The binder covers a broad surface of the endoribonuclease YbeY from Acidobacteriota, where hydrophobic side chains and exposed strand backbone lie among charged helices and loops. None of these binders has been made or tested, so structures and binding effects alike are predictions.

Target sequence: MGRRSGRVIALETTLLNRQRKVAIDRTALERFLGRLTRHVPPGTANAWSVCLVSDRRIRQLNREFRCTDRVTDVLSFSGDGEPDPDGNLYLGDVVISASSAKREAGLHGHSLRKELQTLVLHGYLHLLGYDHETDDGCMMRLQRRLQRELIDAGAEQ

Starting binder, a 92-residue minibinder: SIRDIFAENDSELMREAYEIVRRMLDRLAERLREGGLTPEEVARLYVEAVDELKAAGLSDRDVRAEVKWAIRMILLHYEPKRKVYAGRGDDD

A model of the two together, with the target as the first chain:
Amino acid sequence: MGRRSGRVIALETTLLNRQRKVAIDRTALERFLGRLTRHVPPGTANAWSVCLVSDRRIRQLNREFRCTDRVTDVLSFSGDGEPDPDGNLYLGDVVISASSAKREAGLHGHSLRKELQTLVLHGYLHLLGYDHETDDGCMMRLQRRLQRELIDAGAEQ
Amino acid sequence: SIRDIFAENDSELMREAYEIVRRMLDRLAERLREGGLTPEEVARLYVEAVDELKAAGLSDRDVRAEVKWAIRMILLHYEPKRKVYAGRGDDD
């Protein structure tokens, strides 16, 4: 316990599962969230969440907040700089369609677990301020490195 | 709407828990439309909802996380200063 590097302060990481169509290994995903935030700390923020939803739900969110009436695999909602009710500085929310992840995993020959971890990583980097639309490939290069280190390396927890 | 999103995913919640959370969200939305909602008011509404859930035997860590998530989604509707990023499939 004491030899593992990481933040000593309590980082509040929340996983919400708001869909039932796809079976989720909650424990495996929570362990990945811990590895990710230890490897790439969230700076001054001390809370964030990942929420698994249905295709219908993420399509509604995509329409409402991006004016795009289509299903997508992941959306990232950055924090607004205000504390949450418990006083935490909030990094943001990553919202993933579990059904989209399962379809993409099947199409690309990935496990669902690996696909979910990849989508979480992608959304997390956006919350940290990376934006692949404006950054000369920086985010995607970083994401590929982190995928190898945290997802593809075969590290077991 | 926000209520539609929450209600669709609440099929597993007890009807009473759903009612408590919905009342809190309605009051929050009303205060947002009036302007000037403060962090203290959000915290008070949160604590009231959690206390009602506890009294009904429905308060645990996962339920509290759900309530906080619902609050954040309502605030997002009325304070659109937050950036929203698309996923990999929506690249350009």

Each trial applies its swaps to the parent sequence, the best binder so far.

## Trial 1: positions 66 and 89

Here is the prediction for binder Glu66 to Thr plus Gly89 to Arg: binding is about flat. Neutral Thr gives up helix 4's salt bridge to target Arg18 and only grazes target Leu16, while Arg89 finds no lasting partner. That bridge seems dispensable in this pairing. The parent sequence stays.

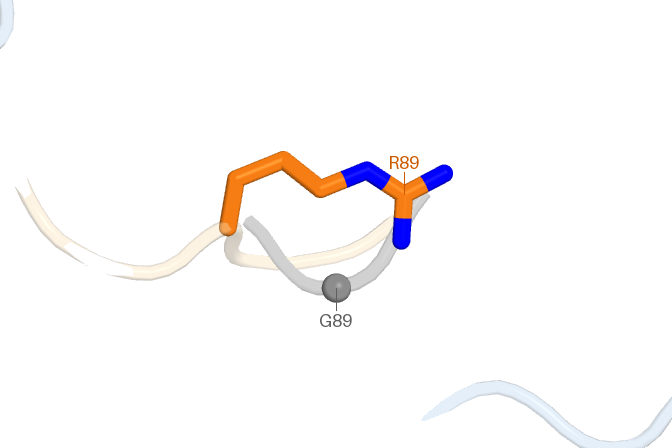
Gly89 to Arg, with the old binder overlaid on the new pose (old side chains gray, new orange, target residues blue, though none is near enough here). Only one of the repeated predictions is pictured each time, with dashes for its possible hydrogen bonds; some don't hold up in repeat predictions, and the text doesn't count them.

## Trial 2: positions 72 and 89

What is modeled here is binder Arg72 to Met with Gly89 to Arg, and it appears to impair binding. No reliable pose emerges. In the parent sequence, Arg72 on helix 4 hydrogen-bonds to target Tyr90 and pairs with target Asp93, which uncharged Met cannot replicate. Since Arg89 was tolerated earlier, Met is the likelier culprit. Both are dropped.

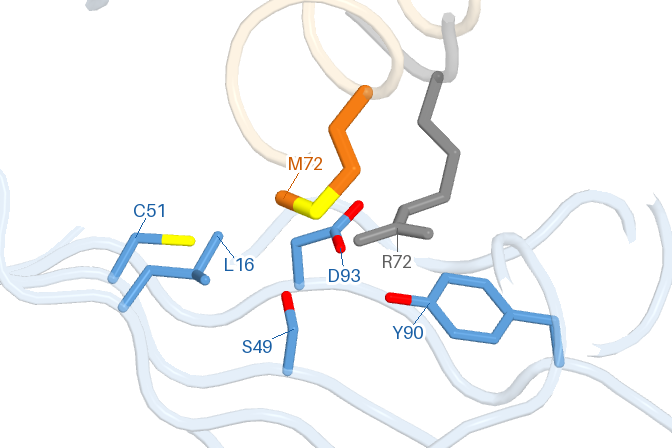
Arg72 to Met, beside target Tyr90 and Asp93.

## Trial 3: positions 69 and 84

Within the binder, changing Trp69 to Phe and Val84 to Pro increases predicted affinity. On helix 4, Trp lies against target Leu16, Arg18 and Cys51; the smaller Phe trades Arg18 for Asp93 and Val95, perhaps fitting this largely hydrophobic patch better. In the tail, Pro keeps Val's contacts with target Phe65, Arg66 and Phe77, adds a backbone hydrogen bond to Arg66, and may stiffen the loop. Either swap could be responsible, and both carry forward.

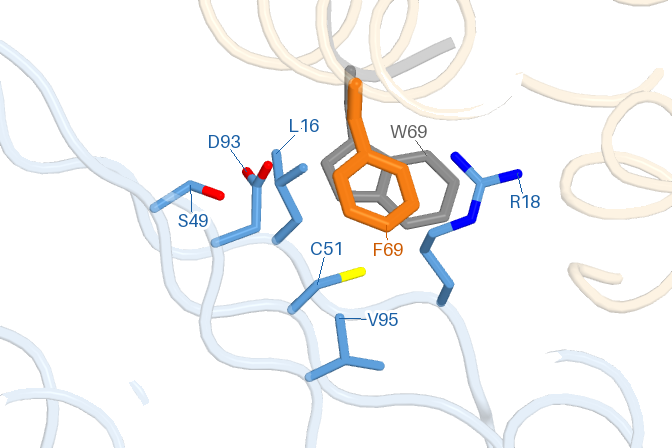
Trp69 to Phe, among target Leu16, Arg18, Cys51, Asp93 and Val95.

## Trial 4: position 42

The computed call for binder Val42 to Ala: binding is sharply down. Val, on helix 3, only brushes target Pro85, and Ala loses even that. Binder Glu66 and Lys68 also slip off target Leu16 and Pro85, respectively. Such a large penalty suggests that bulk at 42 helps hold helix 4 in position. Val stays.

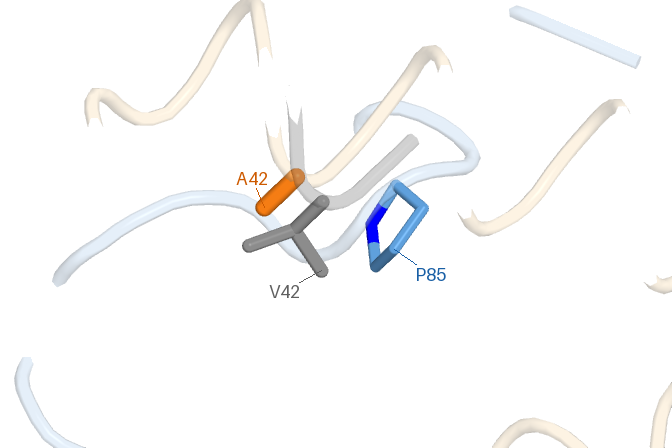
Val42 to Ala, near target Pro85.

## Trial 5: position 81

Binder Lys81 to Phe is modeled next, and it appears to weaken binding. Neither side chain at this loop position keeps in touch with the target, so the contacts offer no explanation. The swap is discarded.

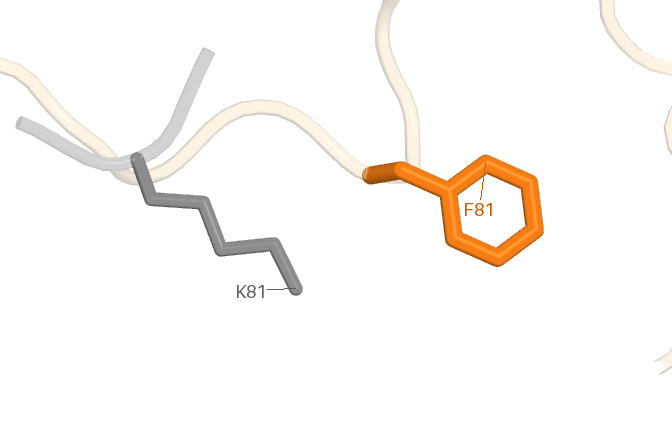
Lys81 to Phe, with the old binder overlaid on the new pose and no target residue nearby.

## Trial 6: positions 5 and 73

Swapping binder Ile5 to Tyr and Met73 to Ile decreases expected affinity. Helix 1 loses the backbone hydrogen bond from position 5 to target Arg18. On helix 4, flexible Met rests on target Phe77, whereas branched Ile only skims target Arg57, Leu61 and Phe65. Either loss could matter, and neither swap is kept.

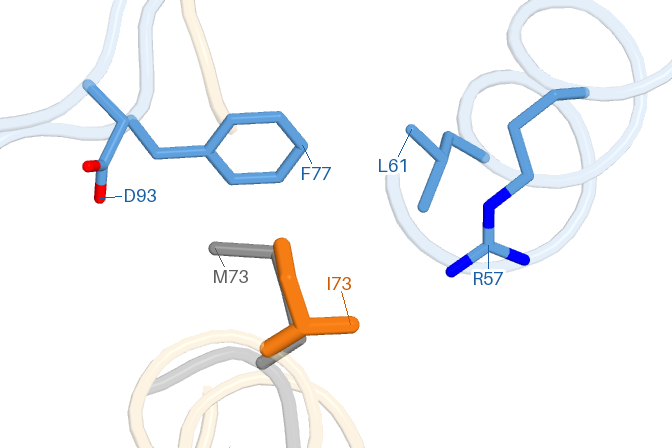
Met73 to Ile, near target Arg57, Leu61 and Phe77.

## Trial 7: positions 8, 83 and 88

For binder Glu8 to Gln, Lys83 to Glu and Arg88 to Met, the prediction is that binding is far down. The complex cannot be placed with confidence. In the parent sequence, Glu8 hydrogen-bonds to target Ser54, Lys83 sits by the like-charged target Arg66, and Arg88 bridges target Asp73 and Glu115. Removing the positive charge between those acids is a plausible cause, though it is not isolated. All are dropped.

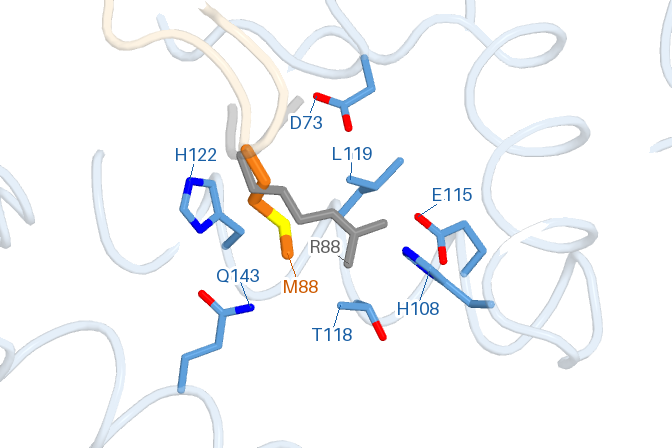
Arg88 to Met, near target Asp73, Glu115, Leu119 and His122.

## Trial 8: positions 2 and 5

Modeling binder Ile2 to Val with Ile5 to Trp suggests impaired binding. The shorter Val loses Ile2's light touch on target Arg57, Glu64 and Phe65. Trp, like Tyr before it, loses the backbone bond to target Arg18, hinting that large rings sit poorly here on helix 1. The parent sequence stands.

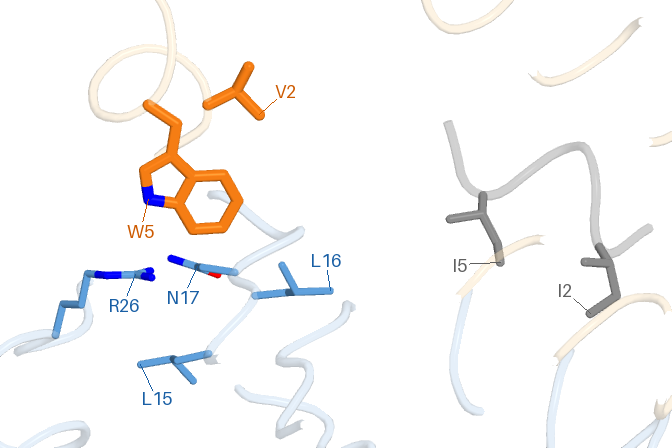
Ile5 to Trp and Ile2 to Val, with the old binder overlaid on the new pose, near target Leu15, Leu16, Asn17 and Arg26.

## Trial 9: positions 72 and 89

Changing binder Arg72 to Gln and Gly89 to Glu greatly decreases predicted affinity. No trustworthy pose is found. Gln can hydrogen-bond but, like Met, cannot form Arg's salt bridge to target Asp93. Gly89 has no stable contact to lose, though Glu adds charge to an already acidic tail and may share the blame. Neither is retained.

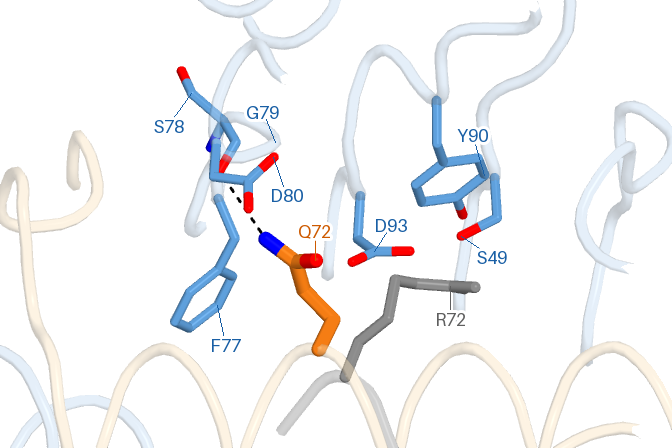
Arg72 to Gln, near target Phe77, Tyr90 and Asp93.

## Trial 10: positions 85 and 86

Here is the computed call for binder Tyr85 to Phe plus Ala86 to Gly: binding is up. Phe keeps the backbone pairing with target Ser76 and the contacts with target His126 and Asp131, so the hydroxyl seems unnecessary. Gly gives up Ala's firmer contact with target Arg66, while binder Arg88 gains a backbone hydrogen bond to target Asp73. A more pliable tail may settle better along the target. Both swaps join the parent sequence.

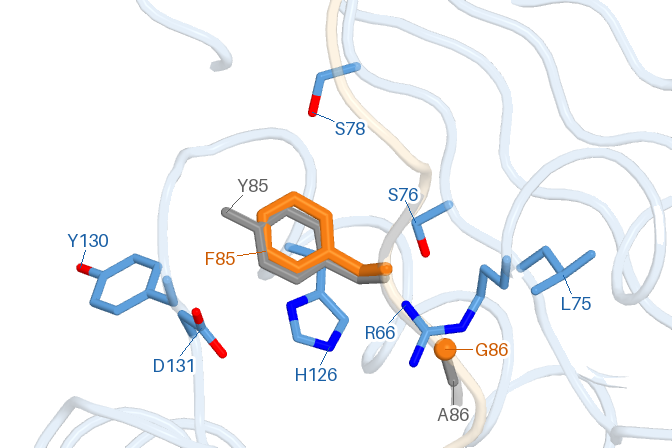
Tyr85 to Phe and Ala86 to Gly, near target Arg66, Ser76, His126 and Asp131.

## Trial 11: positions 4, 46 and 71

The model now has binder Asp4 to Glu, Tyr46 to Leu and Ile71 to Met, which appear to impair binding. On helix 3, Tyr covers target Pro85 and hydrogen-bonds to target Asp86; Leu, lacking ring and hydroxyl, does neither. Met loses Ile71's faint contact with Pro85, position 4 stays uninvolved, and binder Lys68 loses its bridge to target Asp84. A looser hold on this acidic loop probably explains the result. None carries forward.

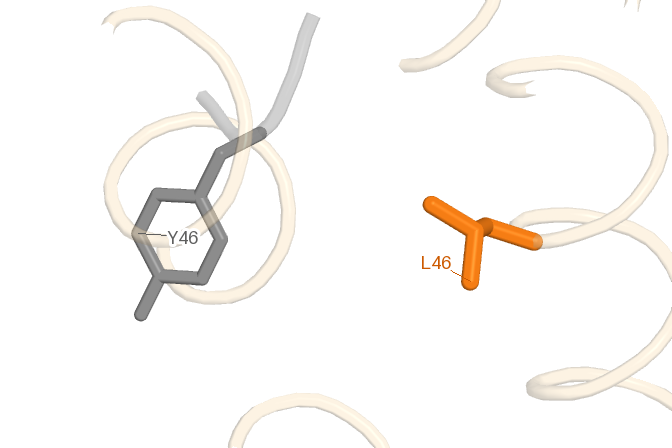
Tyr46 to Leu, with the old binder overlaid on the new pose and no target residue in range.

## Trial 12: positions 11 and 12

Within the binder, Ser11 to Asn with Glu12 to Pro increases expected affinity. Neither position touches the target steadily, before or after, but neighboring binder Asp10 gains hydrogen bonds to target Asn17, including a backbone pairing. Pro often suits the start of a helix, here helix 2, and the pair may help shape the preceding loop. Both are kept.

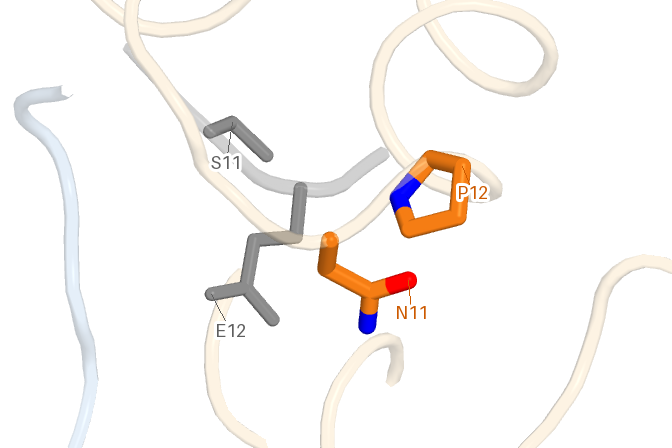
Ser11 to Asn and Glu12 to Pro, with the old binder overlaid on the new pose and no target residue close by.

## Trial 13: positions 13, 42 and 76

The prediction for binder Leu13 to Gln, Val42 to Ile and Leu76 to Ala: binding is up. Position 13 stays clear of the target, and the larger Ile42 just reaches target Pro85. Ala76, on helix 4, keeps target Phe65 but loses Phe77. Binder Asp10 gives up its bonds to target Asn17, while binder Ile2 gains contact with target Glu64, and Ile5 with target Gln60 and Leu61. Trimming Leu76 may make room for helix 1, though no swap is isolated. All carry forward.

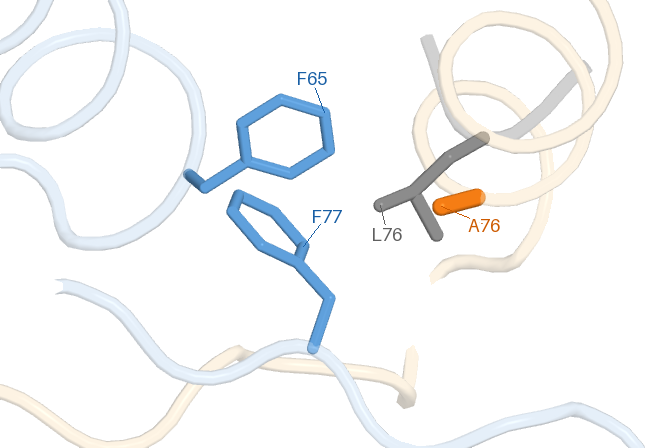
Leu76 to Ala, beside target Phe65 and Phe77.

## Trial 14: position 6

Binder Phe6 to Leu is modeled alone, and it appears to enhance binding. Leu keeps the backbone hydrogen bond to target Arg18 but loses the ring's contacts with target Leu61 and Phe65. Binder Ile2 now reaches Phe65, Ile5 meets target Glu64, and Pro12 meets target Arg20. The smaller side chain may let helix 1 seat better overall. Leu enters the parent sequence.

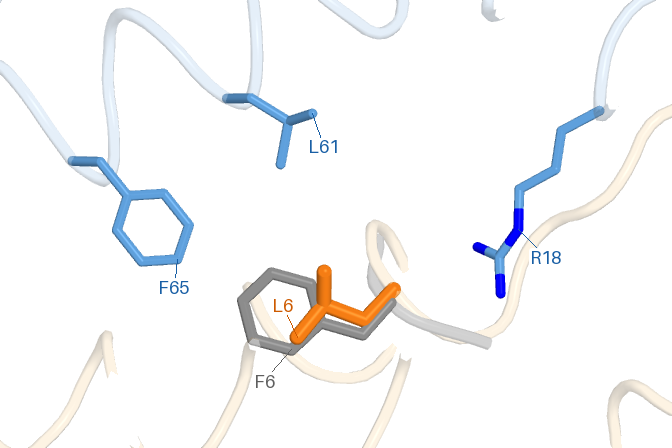
Phe6 to Leu, near target Arg18, Leu61 and Phe65.

## Trial 15: positions 73 and 79

Changing binder Met73 to Leu and Glu79 to Arg decreases predicted affinity. Leu keeps target Phe77 but loses Phe65, and binder Ile2 and Ile5 come off target Glu64. In the loop, Arg removes the like-charge pairing with target Asp80 yet gains no partner. As with Ile earlier, a branched side chain at 73 may lack Met's reach. Both swaps are dropped.

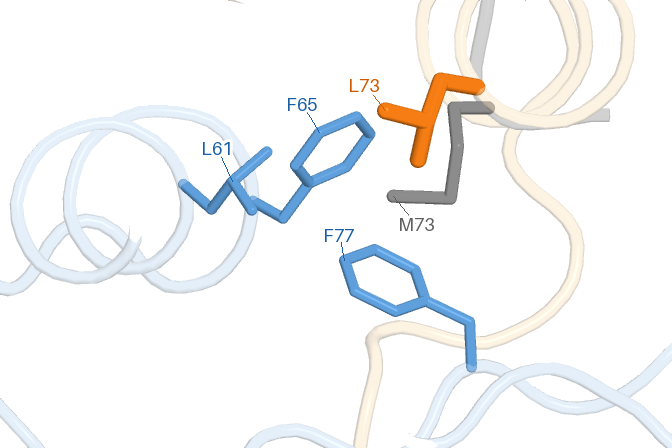
Met73 to Leu, near target Leu61, Phe65 and Phe77.

## What the target wants

The best design comes from trial 14, with a confidently modeled interface and far better predicted binding than the start.

Final binder: SIRDILAENDNPQMREAYEIVRRMLDRLAERLREGGLTPEEIARLYVEAVDELKAAGLSDRDVRAEVKFAIRMILAHYEPKRKPFGGRGDDD

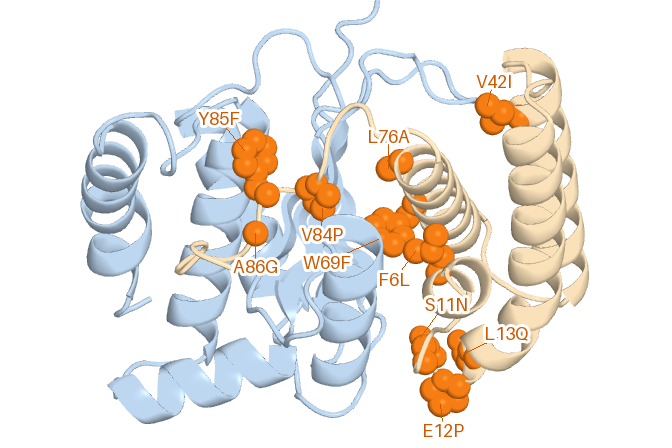
The final complex, with the target pale blue, the binder pale orange and side chains that differ from the start as orange spheres.

The predictions favor positive charge facing the target's acids: binder Arg72 at Asp93, Arg88 at Asp73 and Glu115, and Lys68 at Asp84 and Asp86, supported by binder Tyr46's ring and hydroxyl.

They also favor well-fitted hydrophobic side chains over sheer size: binder Phe69 on target Leu16, Cys51 and Val95, flexible Met73 on target Phe65 and Phe77, small Ala76, and aliphatic Ile2, Ile5 and Leu6 on helix 1. The binder's Pro84, Phe85 and Gly86 suit a tail that pairs its backbone with target Val74 and Ser76.

The clearest things to avoid are Ala at binder position 42 and Phe at 81, each unfavorable alone. With less certainty, because they come with other swaps, the predictions also argue against uncharged residues at binder positions 72 and 88, large rings at 5, branching at 73 and Leu at 46.